# Fitting an antibody to the strands of a small heat shock protein domain

An exposed β-strand poses a double chemical problem: its backbone offers hydrogen bonds that need precisely placed partners, while the side chains around it mix greasy patches with charges. Here that surface belongs to an SHSP domain-containing protein from unclassified Acidobacteriota, and the binder is an antibody Fv. All structures and outcomes below are computed predictions, untested by experiment.

Target: MPWDPVRDLLTMQGRLESLFGQATPGWVPPVDLVECRNRYVLTVELPGLAREDVTLEFGDQVLTIRGARPGETCEPERYQQLERGQGQFSRAFRFAAAVDATAVVADMRDGILTITVPKVATTVHHIEVS

Starting design: VH: EVQLVESGGGLMRPGGSLKLSCAASGFTVSSYEMSWVRQTPEKRLEWVAYIKSPFNFKYYADTEKGRFTISRDNAKNTLYLQLSSLKIEDTAMYYCVRGEGKDQTLYYWGQGTSVTVSS VL: DIKMTQSPSSMYASLGERVTFTCKASQDLYNYVSWFQQRPGKSPKTLIYRASNLADGVPSRFSGSGSGQDYSLTISSLEYEDMGVYFCLQSRLLPFTFGGGTKLELK

In silico complex, binder last:
């Protein structure tokens, strides 16, 4: 399967070594990371996954998004077409600005996971943006 | 009615591993923010980690970089803390604590389970 | 990390006295402060959440106040069962951090 853009290819050697320590091949869900004035917003494409299939971890200013796509409900006799990514996934994102992990919110709708990571406020007034 | 019962503590040597359990009753673990808090022999309280209801969100106090893993088993209604590469400074009473969001953080406390790490 | 400073480390008081515990933070907490009581040999018990709200089952002689970096817990009239150690907690930012505690003893 093609990986995300050239930047991801340059880190692929280290990722492949990690994946070879596991028996199951992985996949890389598409992710947009947008920095707004007072927050970061991540949008992750996870079609077919439920909230229970996703783990979010935060530590050392890194947000890690992990999970696995459910396997087949039957044992296939043969694959006629196989294009979807399968198995485990893991994406990690470091935030340059200090963030308030207690205020992180996440929602999943129609297979799209949206994570809002507020920055630590340095002023007396808070500005809510949608 | 809310009950939190910790178990799995004991005497360990440095470098060992231990898994603490917290059996919950009167509520569903997956519906609340659940934390582990420890109290050192000097009686200082230290928050260790929490796990948050949606998306198994986990945060660690990272005093010892990646040595602890918080988890839960929804079928057993049980919270866990895996302690690895134990050090003498990990000696403490470990409490399971339930919160209900940012206003009511660390609200209901269990009775604790004792972990002692010594040579 | 937000540092929480409680002083003094211990105090003595007589039955019926008003007792006030103080907690100072290294930065503004926006009232994300909780107070706990730990009686000897027992686990901590929540007294106050969000700076001033009384937790379920806690006697009305307990109250919390403060803002910004300075927060207080008050016992309006000390009773014998109030002996123990009192801790504050900030929950504005992770990691959550506790004060060092103040031990309350009867004169």
């Amino acid at each position: 399967m093609p990986w995300d853009p050239v930047r991801d290819l340059l880190t692929m050697q280290g990722r492949l070594e990690s994946l070879f320590g596991q028996a199951t091949p992985g996949w890389v869900p598409p992710v947009d990371l947008v920095e707004c004035r007072n927050r970061y917003v991540l949008t992750v494409e996870l079609p077919g996954l439920a909230r229970e299939d996703v783990t979010l971890e935060f530590g050392d200013q890194v947000l890690t998004i992990r999970g696995a796509r459910p396997g087949e409900t039957c044992e296939p006799e043969r694959y006629q077409q196989l294009e979807r990514g399968q198995g485990q996934f893991s994406r990690a994102f470091r935030f340059a600005a200090a963030v308030d992990a207690t205020a992180v919110v996440a929602d999943m709708r129609d297979g799209i996971l949206t994570i809002t990571v507020p920055k630590v406020a340095t002023t007396v007034h808070h500005i809510e943006v949608s | 009615e809310v009950q939190l019962v910790e178990s799995g503590g004991g005497l360990m040597r440095p470098g060992g591993s231990l898994k603490l359990s917290c059996a919950a009753s009167g509520f569903t673990v997956s519906s609340y923010e659940m934390s582990w808090v420890r109290q050192t022999p000097e009686k200082r309280l230290e928050w260790v980690a929490y796990i948050k209801s949606p998306f198994n969100f986990k945060y660690y106090a990272d005093t010892e970089k990646g040595r602890f893993t918080i988890s839960r088993d929804n079928a057993k209604n049980t919270l866990y803390l895996q302690l690895s590469s134990l050090k003498i400074e990990d000696t403490a009473m470990y409490y399971c604590v339930r919160g209900e969001g940012k206003d009511q953080t660390l609200y209901y406390w269990g009775q604790g389970t004792s972990v002692t790490v010594s040579s | 990390d937000i540092k929480m400073t409680q002083s003094p480390s211990s105090m003595y008081a007589s039955l019926g006295e008003r007792v006030t515990f103080t907690c100072k933070a290294s930065q503004d907490l926006y009232n994300y402060v909780s107070w706990f009581q730990q009686r000897p040999g027992k686990s901590p018990k929540t007294l106050i959440y969000r700076a001033s709200n009384l937790a379920d089952g806690v006697p009305s002689r307990f109250s919390g106040s403060g803002s910004g970096q300075d927060y207080s817990l008050t016992i309006s009239s000390l009773e014998y069962e109030d002996m123990g150690v009192y801790f504050c907690l900030q929950s504005r930012l992770l990691p959550f951090t506790f004060g060092g505690g103040t031990k309350l003893e009867l004169k």

Numbering runs sequentially along each chain, not by an antibody convention. Binder residues are marked heavy or light. Each round edits the current lead, initially the starting design, and is compared with it.

## Round 1: heavy K58R

Heavy Lys58, in CDR-H2, lies against target Thr55, forms a salt bridge with Glu57, and makes backbone hydrogen bonds with Leu56 and Phe58. Does the K58R variant gain or lose predicted affinity?

Prediction: Neither; affinity is about the same, and the current lead stays. Arginine keeps all these interactions, although heavy Phe57 loses touch with target Phe58. Either long, positive side chain seems to serve.

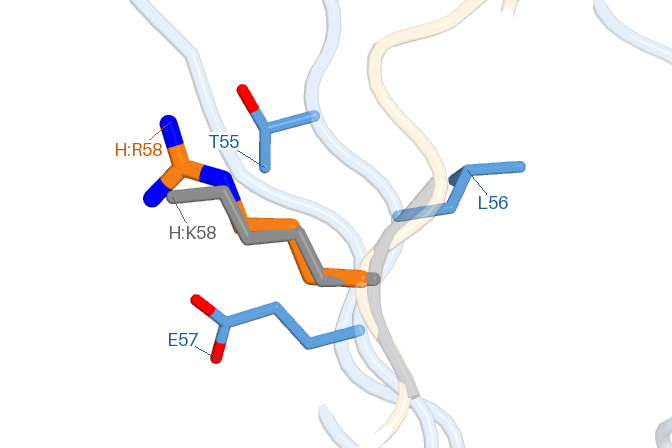
Heavy K58R beside target Thr55, Leu56 and Glu57, with the old side chain gray, the new one orange and target residues blue. These views use one predicted model apiece and draw its polar contacts as dashes; the description keeps to bonds found in a majority of the models.

## Round 2: heavy F55W

Heavy Phe55, in CDR-H2, nestles among target Arg51, Val54, Leu56, Ala106, Asp107, Met108 and Leu113, and pairs its backbone with Leu56. Would F55W be a step backward in the model?

Prediction: No, more like standing still, so the edit is not kept. Tryptophan retains most of the packing and hydrogen-bonds to the backbone of target Ala106, but gives up both interactions with Leu56. Target Thr102 also exchanges one hydrogen-bond partner for another. Gains and losses plausibly cancel.

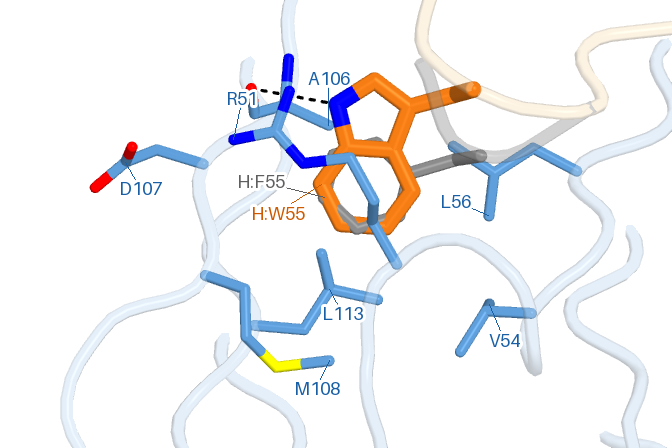
Heavy F55W among target Arg51, Val54, Leu56, Ala106, Met108 and Leu113.

## Round 3: heavy S53N

Heavy Ser53, in CDR-H2, has no steady contact with the target. Could S53N give the binder a tighter predicted hold?

Prediction: Yes, a tighter hold, and this becomes the current lead. Asparagine makes no steady contact either, and light Arg92 loses a hydrogen bond to target Thr102. The contacts do not explain the gain; asparagine may favor a useful loop shape.

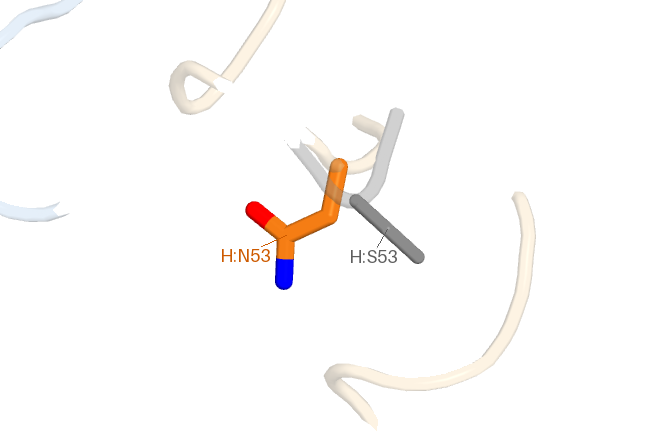
Heavy S53N, with no target residue near enough to be drawn.

## Round 4: heavy F57L

Heavy Phe57, in CDR-H2, rests against target Leu56, Phe58 and Val104. Is predicted binding better after F57L, or not?

Prediction: It is not. It is worse, and phenylalanine stays. Leucine still reaches target Leu56 and Val104 but misses Phe58. A branched side chain probably fills this hydrophobic patch less well than a flat ring.

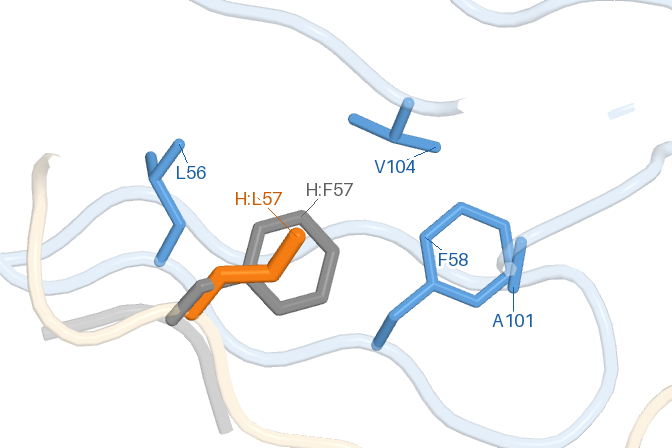
Heavy F57L with target Leu56, Phe58, Ala101 and Val104.

## Round 5: light L93I

Light Leu93, in CDR-L3, leans on target Asp100. Does the L93I variant gain or lose predicted affinity?

Prediction: It loses affinity and is set aside. Isoleucine makes no steady target contact. It has the same atoms as leucine but branches closer to the backbone, which may keep its bulk away from the target.

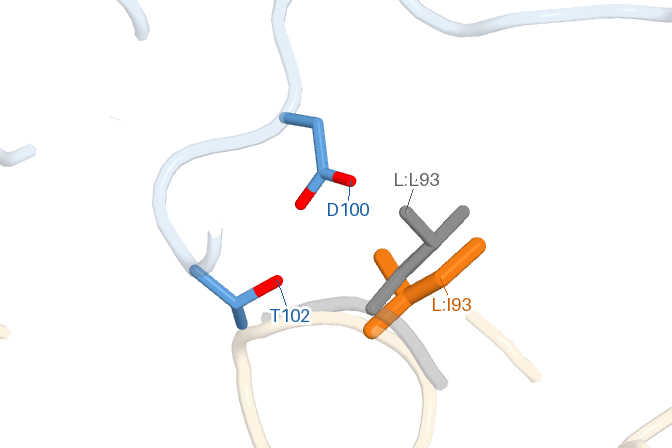
Light L93I near target Asp100 and Thr102.

## Round 6: heavy T105G

Heavy Thr105, in CDR-H3, makes no lasting contact with the target. Would T105G be a step backward in the model?

Prediction: No, a step forward, and the current lead now carries heavy S53N/T105G. Glycine has no steady target contact either, so the contacts offer no explanation. Its backbone freedom might let the loop settle more comfortably.

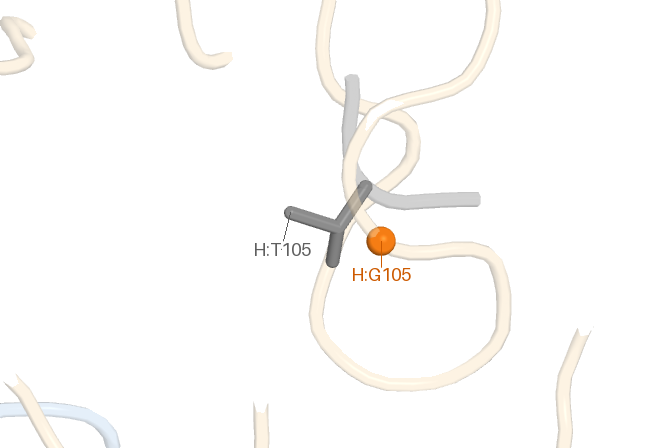
Heavy T105G, with no target residue close enough to appear.

## Round 7: light R92V

Light Arg92, in CDR-L3, only grazes target Asp100, Thr102 and Val120. Could R92V give the binder a tighter predicted hold?

Prediction: No, a looser hold, so arginine remains. Valine merely brushes target Thr102. Such faint contacts explain little, but arginine's reach and its positive charge near target Asp100 may both help.

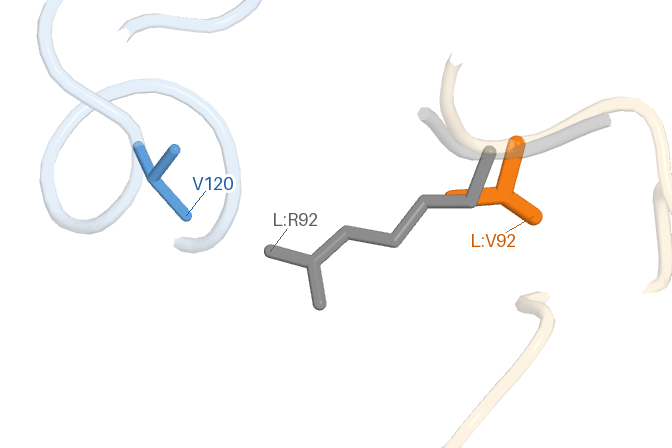
Light R92V near target Val120.

## Round 8: heavy F57A

Heavy Phe57 still spans target Leu56, Phe58 and Val104. Is predicted binding better after F57A, or not?

Prediction: No, it is worse, and the edit is dropped. Alanine scarcely reaches target Leu56. Heavy Asn56 also loses its hydrogen bond to the backbone of target Val54, and light Leu94 comes away from target Ala101. The ring probably both fills space and steadies its neighbors.

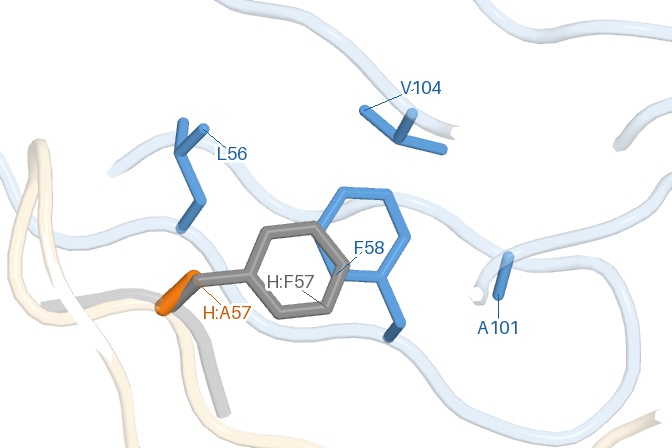
Heavy F57A with target Leu56, Phe58, Ala101 and Val104.

## Round 9: light L94P

Light Leu94, in CDR-L3, covers target Ala101 and Thr102. Does the L94P variant gain or lose predicted affinity?

Prediction: It loses a great deal, and the current lead stands. Proline keeps target Thr102 but loses Ala101. Light Phe96 gains contact with target Thr102, while heavy Lys102 loses its hydrogen bond to that residue. Proline's short, rigid ring likely covers too little and may distort the loop.

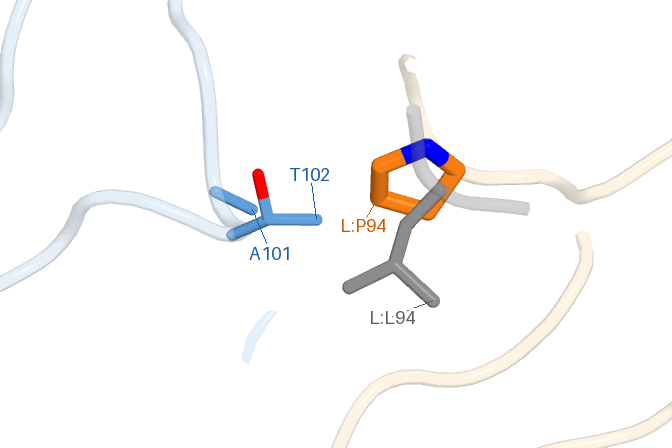
Light L94P beside target Ala101 and Thr102.

## Round 10: heavy F57W

Heavy Phe57 sits on the patch formed by target Leu56, Phe58 and Val104. Would F57W be a step backward in the model?

Prediction: Yes, binding worsens sharply, and phenylalanine is retained. Tryptophan keeps target Leu56 and Val104 and reaches Leu63, while heavy Tyr60 gains contact with target Glu57. Like leucine and alanine, however, it misses target Phe58. That contact also lapses in round 1 without a clear cost, so overall shape probably matters more than any single contact.

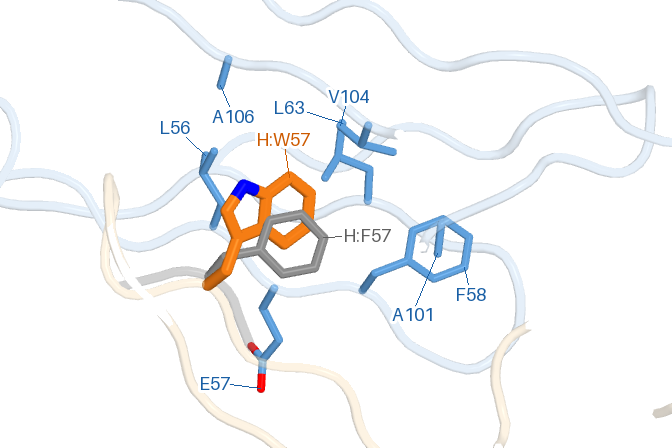
Heavy F57W among target Leu56, Phe58, Leu63 and Val104.

## Round 11: heavy K52S

Heavy Lys52, in CDR-H2, makes only glancing contact with target Thr102. Could K52S give the binder a tighter predicted hold?

Prediction: No, a much looser hold, so lysine stays. Serine has no steady target contact, and heavy Asn56 loses its hydrogen bond to target Val54. New packing, of heavy Phe57 on target Ala101 and light Phe96 on target Thr102, does not compensate. The loss is larger than the contacts suggest; lysine may help organize the loop.

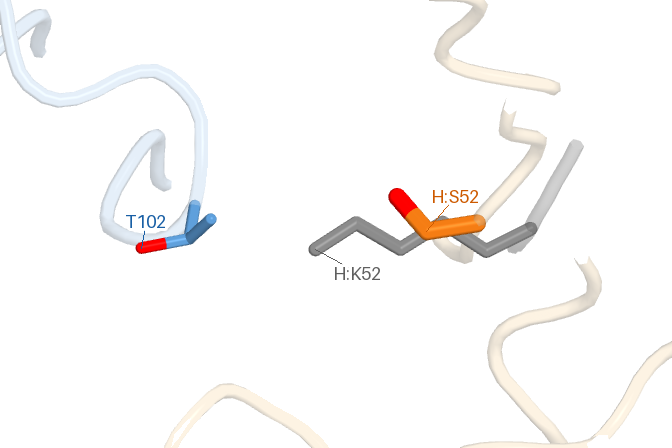
Heavy K52S near target Thr102.

## Round 12: heavy N56H

Heavy Asn56, in CDR-H2, lies against target Thr55 and hydrogen-bonds to the backbone of Val54. Is predicted binding better after N56H, or not?

Prediction: Not better but worse, and the edit is discarded. Histidine keeps target Thr55 and adds packing against Glu52, but its hydrogen bond goes to the backbone of Glu52 instead of Val54. The compact amide seems better placed to engage the strand.

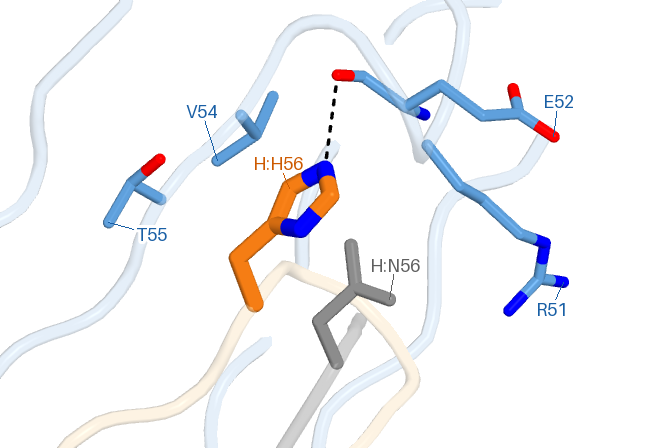
Heavy N56H with target Arg51, Glu52, Val54 and Thr55.

## Round 13: light L94F

Light Leu94 lies over target Ala101 and Thr102. Does the L94F variant gain or lose predicted affinity?

Prediction: It gains affinity and becomes the current lead. Phenylalanine touches the same two residues. A broad ring may cover their small side chains more fully than leucine, which fits the poor result with the smaller proline.

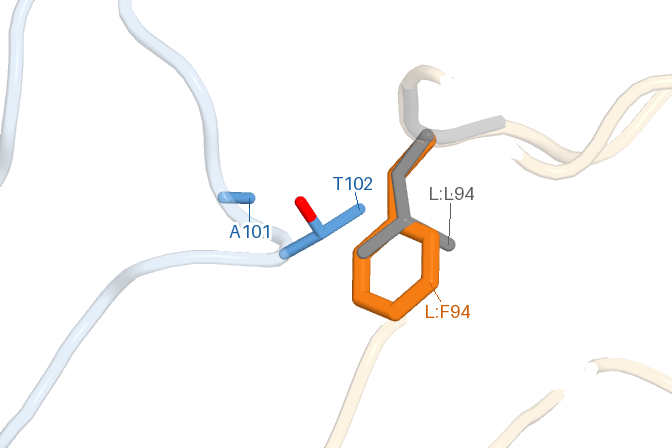
Light L94F beside target Ala101 and Thr102.

## Round 14: heavy Y59Q

Heavy Tyr59, in CDR-H2, stretches across target Phe58, Gly59 and Ala101. Would Y59Q be a step backward in the model?

Prediction: Yes, binding worsens greatly, and tyrosine stays. Glutamine keeps only target Phe58, and heavy Tyr60 loses its backbone hydrogen bond with that residue. Light Arg92 regains a hydrogen bond to target Thr102, but this is not enough. The ring likely bridges two parts of the site and supports the adjoining backbone pairing.

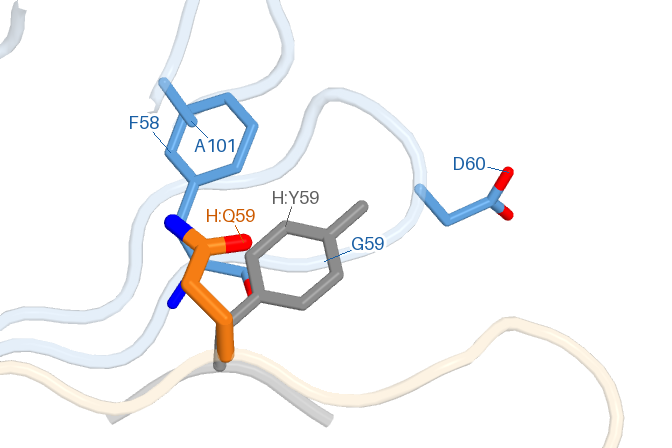
Heavy Y59Q with target Phe58, Gly59, Asp60 and Ala101.

## The resulting design

The best design carries heavy S53N/T105G and light L94F. It is predicted to bind far better than the starting design, with a confidently modelled interface.

Final design: VH: EVQLVESGGGLMRPGGSLKLSCAASGFTVSSYEMSWVRQTPEKRLEWVAYIKNPFNFKYYADTEKGRFTISRDNAKNTLYLQLSSLKIEDTAMYYCVRGEGKDQGLYYWGQGTSVTVSS VL: DIKMTQSPSSMYASLGERVTFTCKASQDLYNYVSWFQQRPGKSPKTLIYRASNLADGVPSRFSGSGSGQDYSLTISSLEYEDMGVYFCLQSRLFPFTFGGGTKLELK

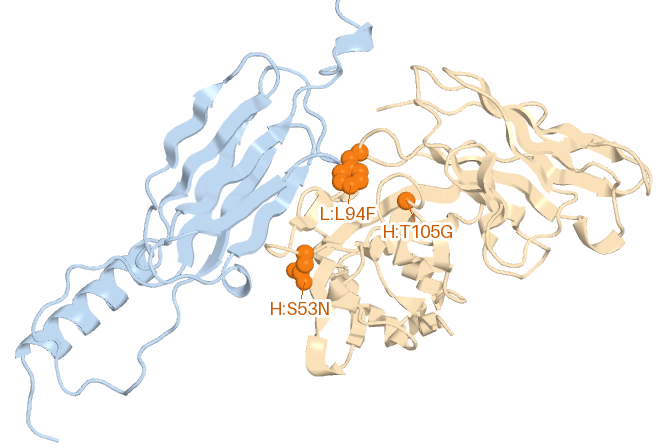
The whole final complex, with the target pale blue, the binder pale orange and the side chains that differ from the start as orange spheres.

## What this target wants

The predictions favor a heavy chain that pairs backbone to backbone with target Leu56 and Phe58, through heavy positions 55, 58 and 60. Along that stretch they favor a large aromatic at heavy 55, reaching toward target Met108 and Leu113, asparagine at 56, phenylalanine at 57, lysine or arginine at 58 beside target Glu57, and tyrosine at 59. On the light chain, they favor leucine at 93 against target Asp100 and Val120, and phenylalanine at 94 over Ala101 and Thr102.

Residues with little or no target contact also count: the model prefers heavy Lys52, Asn53 and Gly105, and light Arg92, to the alternatives tried.

The predictions argue against shrinking or enlarging heavy Phe57, putting histidine at heavy 56, or replacing the ring of heavy Tyr59 with a flexible amide. They also disfavor serine at heavy 52, β-branched residues at light 92 and 93, and proline at light 94.